Mutating a minibinder against an Actinocorallia anti-anti-sigma regulatory factor

The target was an anti-anti-sigma regulatory factor from Actinocorallia, possibly one domain of it.

Target sequence: MSEQSAPQQRPTGAPAFRATTLRYGSHRLLMLAGTLDASAVAGLEAALLPLLQEEVRTPLIVDLEDAVDIADVVHPTLMEAARLAAERNVTMTFGCSSERLLQALRAMGALRFMSLWESTPDAVEAALTR

Starting binder sequence: STEEVKELYDSANATPDAPIIIEPGDTEVFEIKDGDKTYIAEVEKDEDGDVLATVYDFDSGEEIGEVTIKNVDEILVVAYKAYKEIFRR

Backbone model:
């Protein structure tokens, strides 16, 4: 029996998922923006997982400062990324200052496997000192 | 110009183990991929320690914008801040 809930009134103008990659030599920084929901899963997989399968093993820094929402449905993708990073010995750090996103990540159990830092510059520094 | 941007792109691809700390007098180049768009960013640190970042559209060679970043030595942090300032994200 499905639980009846109030109609969801998410704005139709919620920002679409976007991914941007900065490259300097072998170094990579991935920026994720917009709404990371079911419609973003394919794009997130395409942007994130291949970076962890490249031959270079330099740290990967992931910026979440422009992400406005993260839904449970992306948890498998985040966990697979963490598994790939560990398997290949790639340091992966996340920059996120949003308390709302932090609470969502905590609620879905993702903080167990994410190295999360209060800002992306902090995430960069942390990755480069490990 | 498109010729200048292509030269910057080739330089960025030729430097796989570039240093992560930018020194005065250094010029470094980043690639920015945003969906199907590619931009090239050139950064130069002057003798006063200020870093000027200039971003170009790879295909057209048009300068998208420029910004000065202060008090940052790590090149990935410079690139990140330059992107955020120029694209307002």
């Amino acid at each position: 029996m499905s639980e009846q809930s109030a109609p969801q009134q998410r704005p139709t103008g919620a920002p679409a998922f976007r991914a941007t990659t900065l490259r300097y030599g072998s170094h990579r920084l991935l920026m994720l923006a917009g709404t990371l929901d079911a419609s973003a899963v394919a794009g997130l997989e395409a942007a994130l997982l291949p970076l962890l399968q490249e031959e270079v093993r330099t740290p990967l820094i992931v910026d979440l400062e422009d992400a406005v929402d993260i839904a449970d449905v992306v948890h498998p993708t985040l966990m697979e990324a963490a598994r790939l990073a560990a398997e290949r010995n790639v340091t992966m750090t996340f920059g996120c200052s949003s308390e709302r996103l932090l609470q969502a990540l905590r609620a879905m159990g993702a903080l167990r496997f994410m190295s999360l830092w209060e800002s992306t510059p902090d995430a960069v520094e942390a990755a480069l000192t490990r | 110009s498109t010729e200048e941007v292509k030269e910057l792109y080739d330089s960025a691809n030729a430097t796989p183990d570039a240093p992560i700390i930018i020194e005065p007098g250094d010029t470094e180049v980043f690639e920015i991929k945003d969906g199907d768009k590619t931009y090239i960013a050139e950064v130069e640190k002057d003798e006063d320690g200020d870093v000027l970042a200039t971003v170009y559209d790879f295909d057209s060679g048009e300068e998208i914008g420029e910004v000065t970043i202060k008090n940052v030595d790590e090149i990935l942090v410079v690139a990140y801040k330059a992107y955020k300032e120029i694209f307002r994200r």

All structures and binding changes were predicted by computer rather than measured.

The first variant carried the binder mutations p.Pro16Phe, p.Tyr80Phe, p.Lys81Arg and p.Arg89Lys. Binder Pro16 had hydrogen-bonded to target Ser26, and binder Tyr80 to target Asp63. In short, binding was likely worse than for the starting design, which remained the baseline. Both bonds disappeared, although binder Phe80 kept the ring's packing, suggesting that the tyrosine hydroxyl might matter.

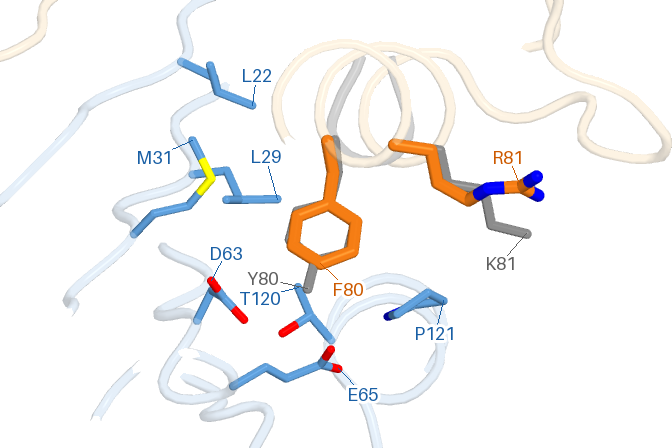
Binder p.Tyr80Phe and p.Lys81Arg with target Asp63 and Pro121; old side chains are gray, new ones orange and target residues blue. Each close-up shows one of several predicted models, with close polar atoms joined by dashes; the text goes by what most predictions agree on, which may be fewer bonds.

The next variant combined p.Glu28Leu, p.Phe30Asn and p.Ile32Leu on the binder strand covering target Leu22 and Tyr24. With these included, the binder was predicted to fall far below the baseline. All three positions kept their partners, but small, polar asparagine probably covered target Tyr24 less well than phenylalanine.

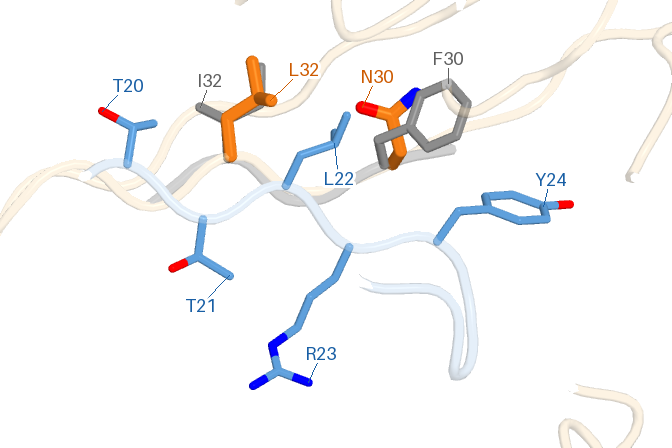
Binder p.Ile32Leu and p.Phe30Asn with target Leu22 and Tyr24.

Then came p.Pro16Ser, p.Glu31Leu, p.Ile32Met and p.Tyr83Phe. Binder Tyr83 had reached from a helix to target Thr20, Leu22 and Met31. In this mutant, predicted binding was diminished. Binder Phe83 lost the hydrogen bond to target Thr20 and the contact with target Leu22, while binder Ser16 made no bond to target Ser26. Any of these losses could have contributed.

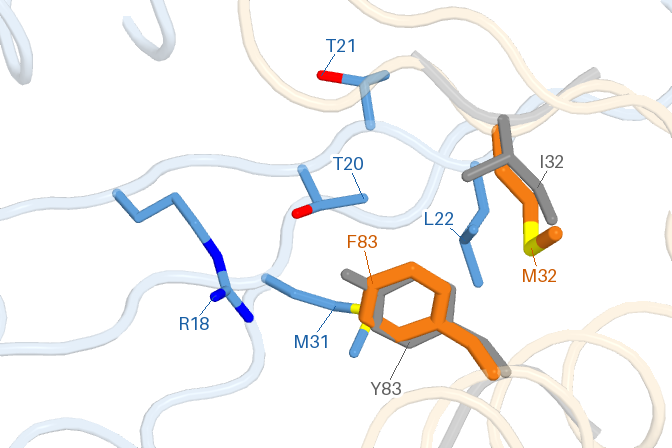
Binder p.Tyr83Phe and p.Ile32Met with target Thr20, Leu22 and Met31.

Mutations p.Pro19Asp, p.Phe30Leu, p.Ile32Leu and p.Glu74Thr followed. Binder Phe30 had rested on target Tyr24, and binder Glu74 near the similarly charged target Glu125. Once mutated, the binder was expected to bind more loosely. The charge repulsion was gone, but so were the aromatic ring and binder Asp34's hydrogen bond to target Thr20, perhaps outweighing that relief.

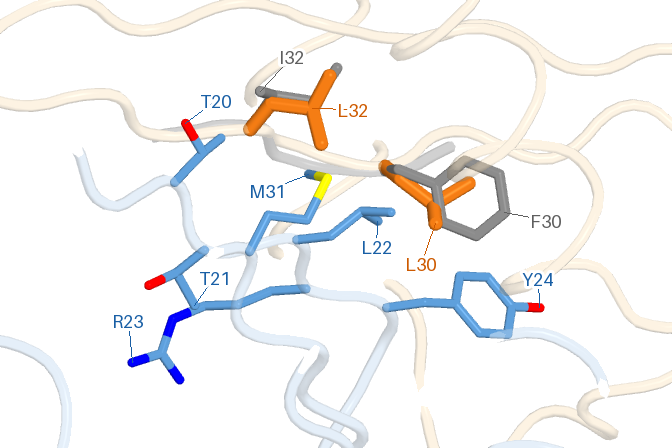
Binder p.Ile32Leu and p.Phe30Leu with target Leu22 and Tyr24.

Mutations p.Glu28Asp, p.Leu76Glu and p.Tyr83Glu replaced residues touching target Tyr24, His27 and Met31, respectively. The verdict was likely much worse binding. No reliable arrangement of the complex emerged, so the new contacts were unknown. Carboxylates are costly to strip of water and plausibly suited these packing sites poorly.

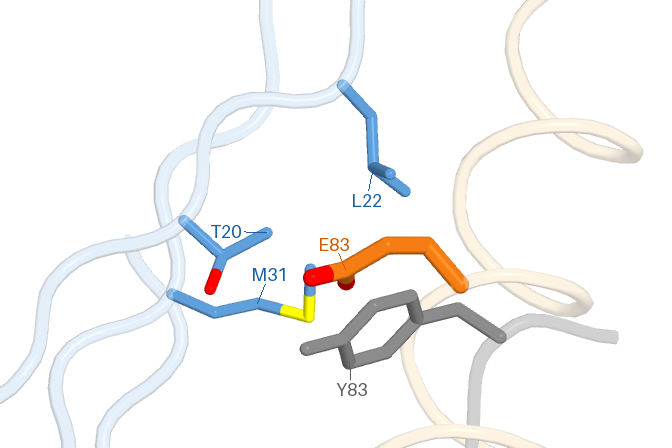
Binder p.Tyr83Glu, laid onto the baseline's pose, with target Thr20, Leu22 and Met31.

Another variant joined p.Ile32Val, p.Ala79Leu and p.Lys84Arg. Binder Lys84 had formed salt bridges with target Asp63 and Asp66. Carrying these mutations, the binder was predicted to underperform the baseline. Binder Leu79 settled against target Leu22, and binder Arg84 against target Glu65, but only the bridge to target Asp66 survived. Lysine may have fitted the acidic pair better.

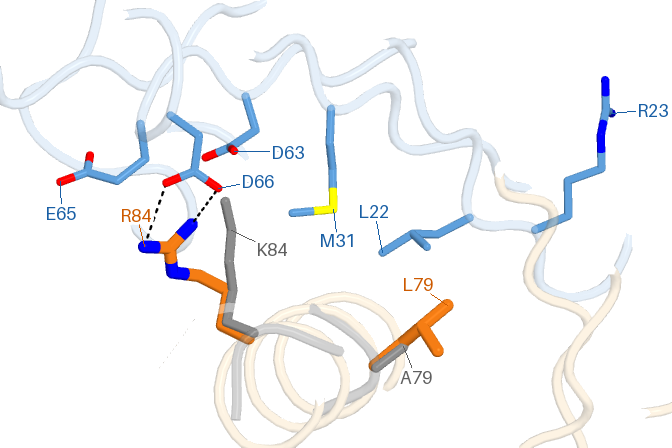
Binder p.Lys84Arg and p.Ala79Leu with target Leu22, Asp63 and Asp66.

Next were p.Ala18Val, p.Phe30Gln, p.Lys33Glu and p.Tyr80Phe. Binder Ala18 and Phe30 had touched target Tyr24, while binder Lys33 had paired backbones with target Thr21. This mutant's modelled binding was greatly diminished. The binder shifted, its Glu33 pairing with target Arg23 and its Phe80 losing target Met31, Pro121 and the hydrogen bond to target Asp63. Altering both aromatic residues may have let the strand slip.

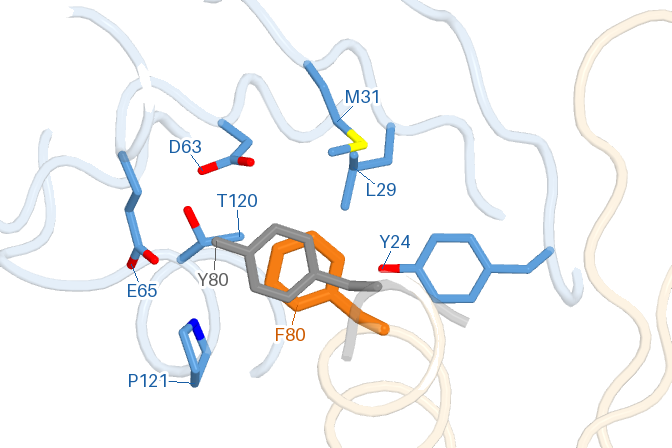
Binder p.Tyr80Phe with target Met31, Asp63 and Pro121.

The following variant carried p.Glu28Val, p.Val29Ala, p.Lys33Gln and p.Glu74Leu. Binder Glu28 had hydrogen-bonded to target Tyr24, and binder Glu74 had faced target Glu125. Once these were introduced, the binder was predicted to bind more tightly, and all four entered the baseline. Binder Leu74 lay against target Glu125 and Thr129, binder Val28 touched target Tyr24 without the hydrogen bond, and binder Ala12 gained a backbone bond to target Gly25. Exchanging repulsion for packing probably helped, though no mutation was tested alone.

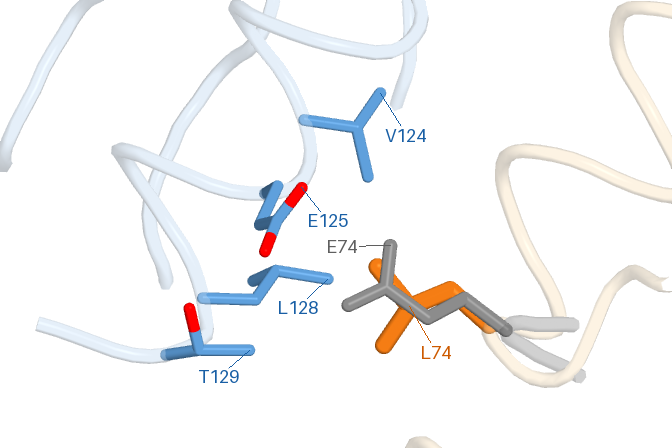
Binder p.Glu74Leu with target Glu125 and Thr129.

Mutations p.Glu31Trp, p.Ile32Asn, p.Ile75Gln and p.Leu76Gln came next. The last three replaced residues touching target Leu22, Tyr24 and His27, respectively. In brief, binding was likely far worse than for the new baseline. The binder could not be placed reliably, perhaps because polar amides had replaced so much of its hydrophobic face.

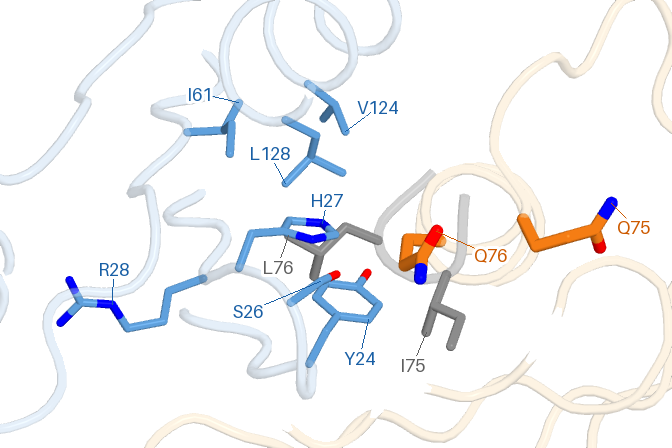
Binder p.Leu76Gln and p.Ile75Gln with target Tyr24 and His27.

Mutations p.Ala18Asp, p.Val28Ile and p.Ile32Met altered residues lying against target Tyr24 or Leu22. With these present, the binder was expected to track the baseline closely, and they were not kept. The contacts were unchanged, suggesting some tolerance at these positions.

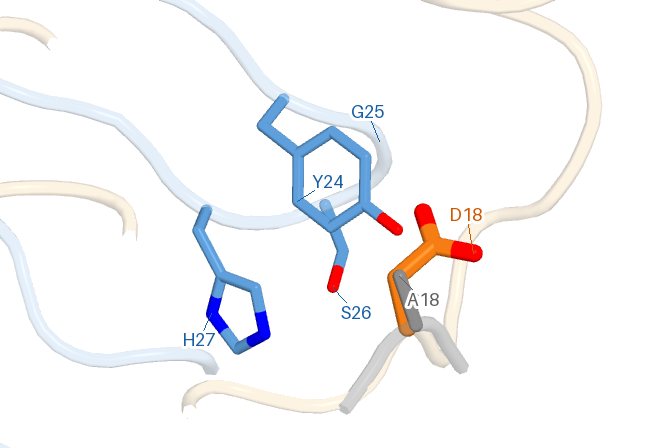
Binder p.Ala18Asp with target Tyr24 and His27.

Then came p.Pro16His, p.Pro19Ser, p.Leu74Val and p.Ala79Leu. Binder Pro16 had bonded to target Ser26, and binder Leu74 had touched target Glu125 and Thr129. Computed binding was sharply diminished in this mutant. Binder His16 found no lasting partner, and binder Val74 only grazed the target helix. Removing prolines may have loosened the binder loop, while valine seemed too short to replace leucine.

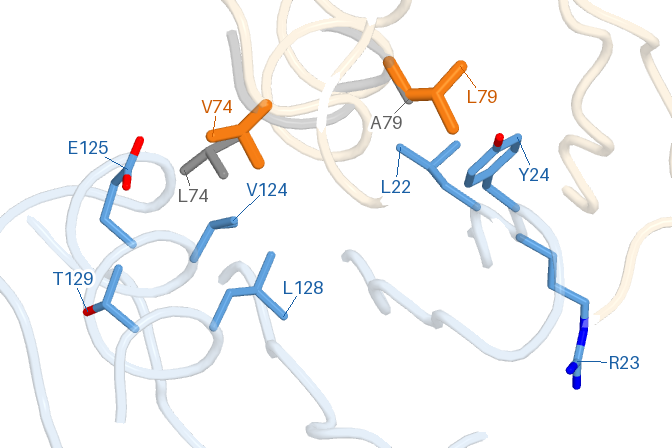
Binder p.Leu74Val and p.Ala79Leu with target Leu22, Glu125 and Thr129.

Another variant combined p.Phe30Trp, p.Asp34Ala, p.Val77Phe and p.Tyr80Ile. Binder Tyr80 had nestled among target Leu29, Met31, Asp63, Thr120 and Pro121. After these changes, the binder was predicted to bind much more loosely. Binder Ile80 reached only target Leu29 and Thr120, although binder Phe77 gained target Glu125. A short, branched side chain probably could not fill the tyrosine's site.

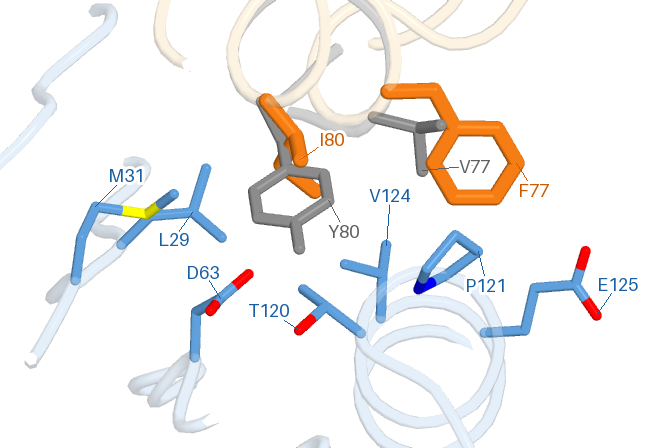
Binder p.Tyr80Ile and p.Val77Phe with target Leu29, Asp63 and Pro121.

Mutations p.Ala29Gln, p.Asp34Asn, p.Leu76Gln and p.Tyr83Phe followed. Binder Leu76 had touched target His27, and binder Tyr83 had hydrogen-bonded to target Thr20. The upshot was likely worse binding. Binder Gln76 gained a hydrogen bond to the backbone of target Arg28, but binder Phe83 could not bond to target Thr20. The missing hydroxyl or the polarity at binder position 76 may have been responsible.

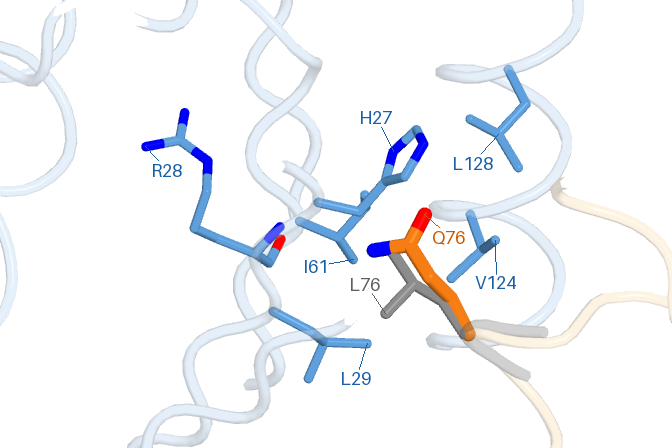
Binder p.Leu76Gln with target His27 and Arg28.

Next were p.Ile20Lys, p.Phe30Trp and p.Val77Ile. Binder Ile20 had leaned on target His27 and Leu128. With this set included, the binder was predicted to trail the baseline. Binder Lys20 traded that packing for a hydrogen bond to the backbone of target Leu128, possibly a poor exchange. Binder Trp30 and Ile77 kept their predecessors' partners.

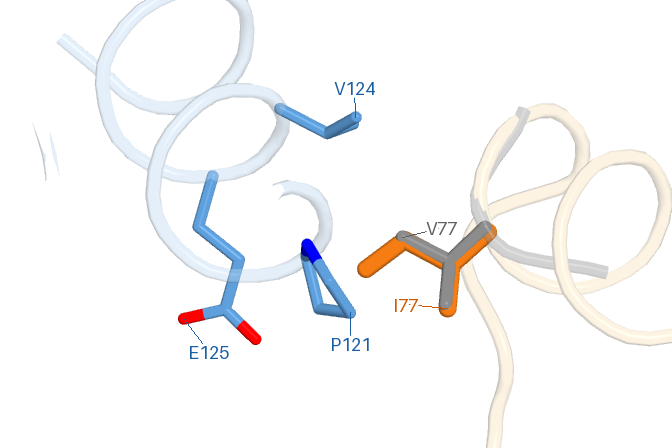
Binder p.Val77Ile with target Pro121 and Val124.

The following variant carried p.Asp34Met, p.Ile75Trp and p.Lys84Tyr. The old residues had engaged target Arg18 and Thr20, target Tyr24, and target Asp63 and Asp66, respectively. The mutant's predicted binding was reduced. Binder Tyr84 formed no salt bridges, and neither binder Met34 nor Tyr83 hydrogen-bonded to target Thr20. Added bulk apparently could not replace this polar pairing.

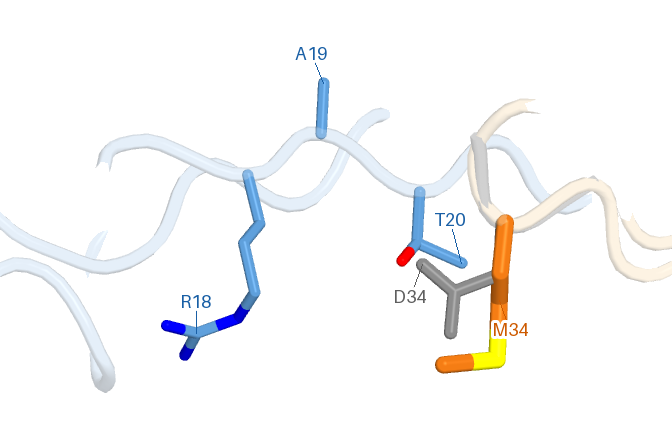
Binder p.Asp34Met with target Arg18 and Thr20.

Then came p.Ala12Val, p.Asp34Gln and p.Leu76Met. Binder Ala12 had bonded to target Gly25 and binder Asp34 to target Arg18 and Thr20, while binder Leu76 had touched target His27. Once mutated, the binder was expected to bind more tightly, and all three mutations joined the baseline. Binder Met76 spread across target His27, Arg28, Leu29 and Leu128, and binder Val12 met target Tyr24. Binder Gln34 lost the salt bridge to target Arg18 but still hydrogen-bonded to target Thr20. Broader nonpolar packing plausibly explained the gain, although the mutations' effects were not separated.

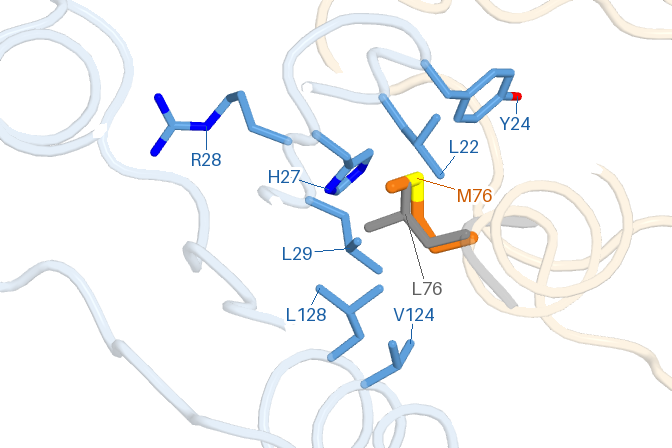
Binder p.Leu76Met with target His27, Arg28, Leu29 and Leu128.

Another variant combined p.Pro19Ala, p.Ile20Tyr, p.Phe30Leu and p.Lys81Gln. Binder Pro19 and Phe30 had engaged target Tyr24, and binder Ile20 target His27 and Leu128. In short, binding was likely worse. Binder Tyr20 kept only target Leu128, while binder Val12 and Ala18 left target Tyr24 and binder Ala19 merely brushed it. A looser enclosure of that ring was a plausible cause.

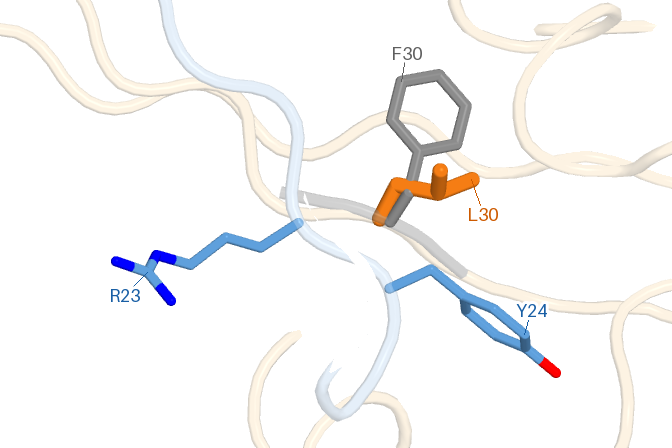
Binder p.Phe30Leu with target Arg23 and Tyr24.

The best design overall carried p.Ala12Val, p.Glu28Val, p.Val29Ala, p.Lys33Gln, p.Asp34Gln, p.Glu74Leu and p.Leu76Met. Its interface was modelled with confidence, and it was predicted to outbind the starting design.

Final binder sequence: STEEVKELYDSVNATPDAPIIIEPGDTVAFEIQQGDKTYIAEVEKDEDGDVLATVYDFDSGEEIGEVTIKNVDLIMVVAYKAYKEIFRR

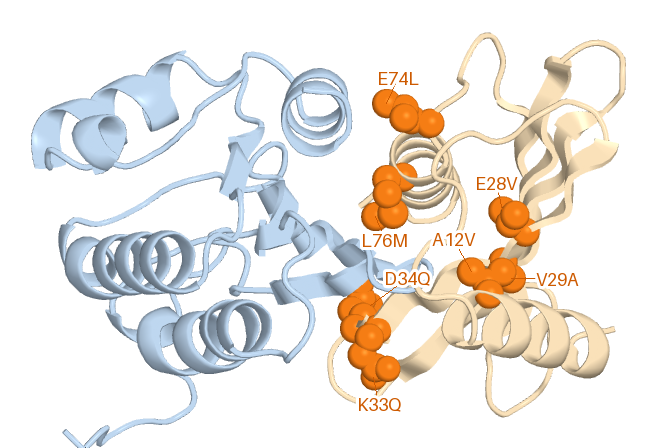
The final complex, with the target pale blue, the binder pale orange and side chains that differ from the start as orange spheres.

The predictions favored a binder whose strand paired backbones with target Thr21 and Arg23, with nonpolar binder residues 12, 28, 30, 32 and 75 covering target Leu22 and Tyr24, and phenylalanine preferred at binder position 30. They favored binder Tyr80 and Tyr83, whose rings packed while their hydroxyls reached target Asp63 and Thr20, along with binder Lys84 beside target Asp63 and Asp66. Elsewhere on the binder, they favored isoleucine at 20, a hydrogen-bonding side chain at 34, leucine at 74, flexible methionine at 76 and compact valine at 77. Because mutations always came in groups, each preference remained an inference. The predictions disfavored removing the binder's Pro16 or Pro19, placing an acid beside target Glu125, replacing either interface tyrosine, and putting acids or amides at binder positions 30, 32, 75 and 76.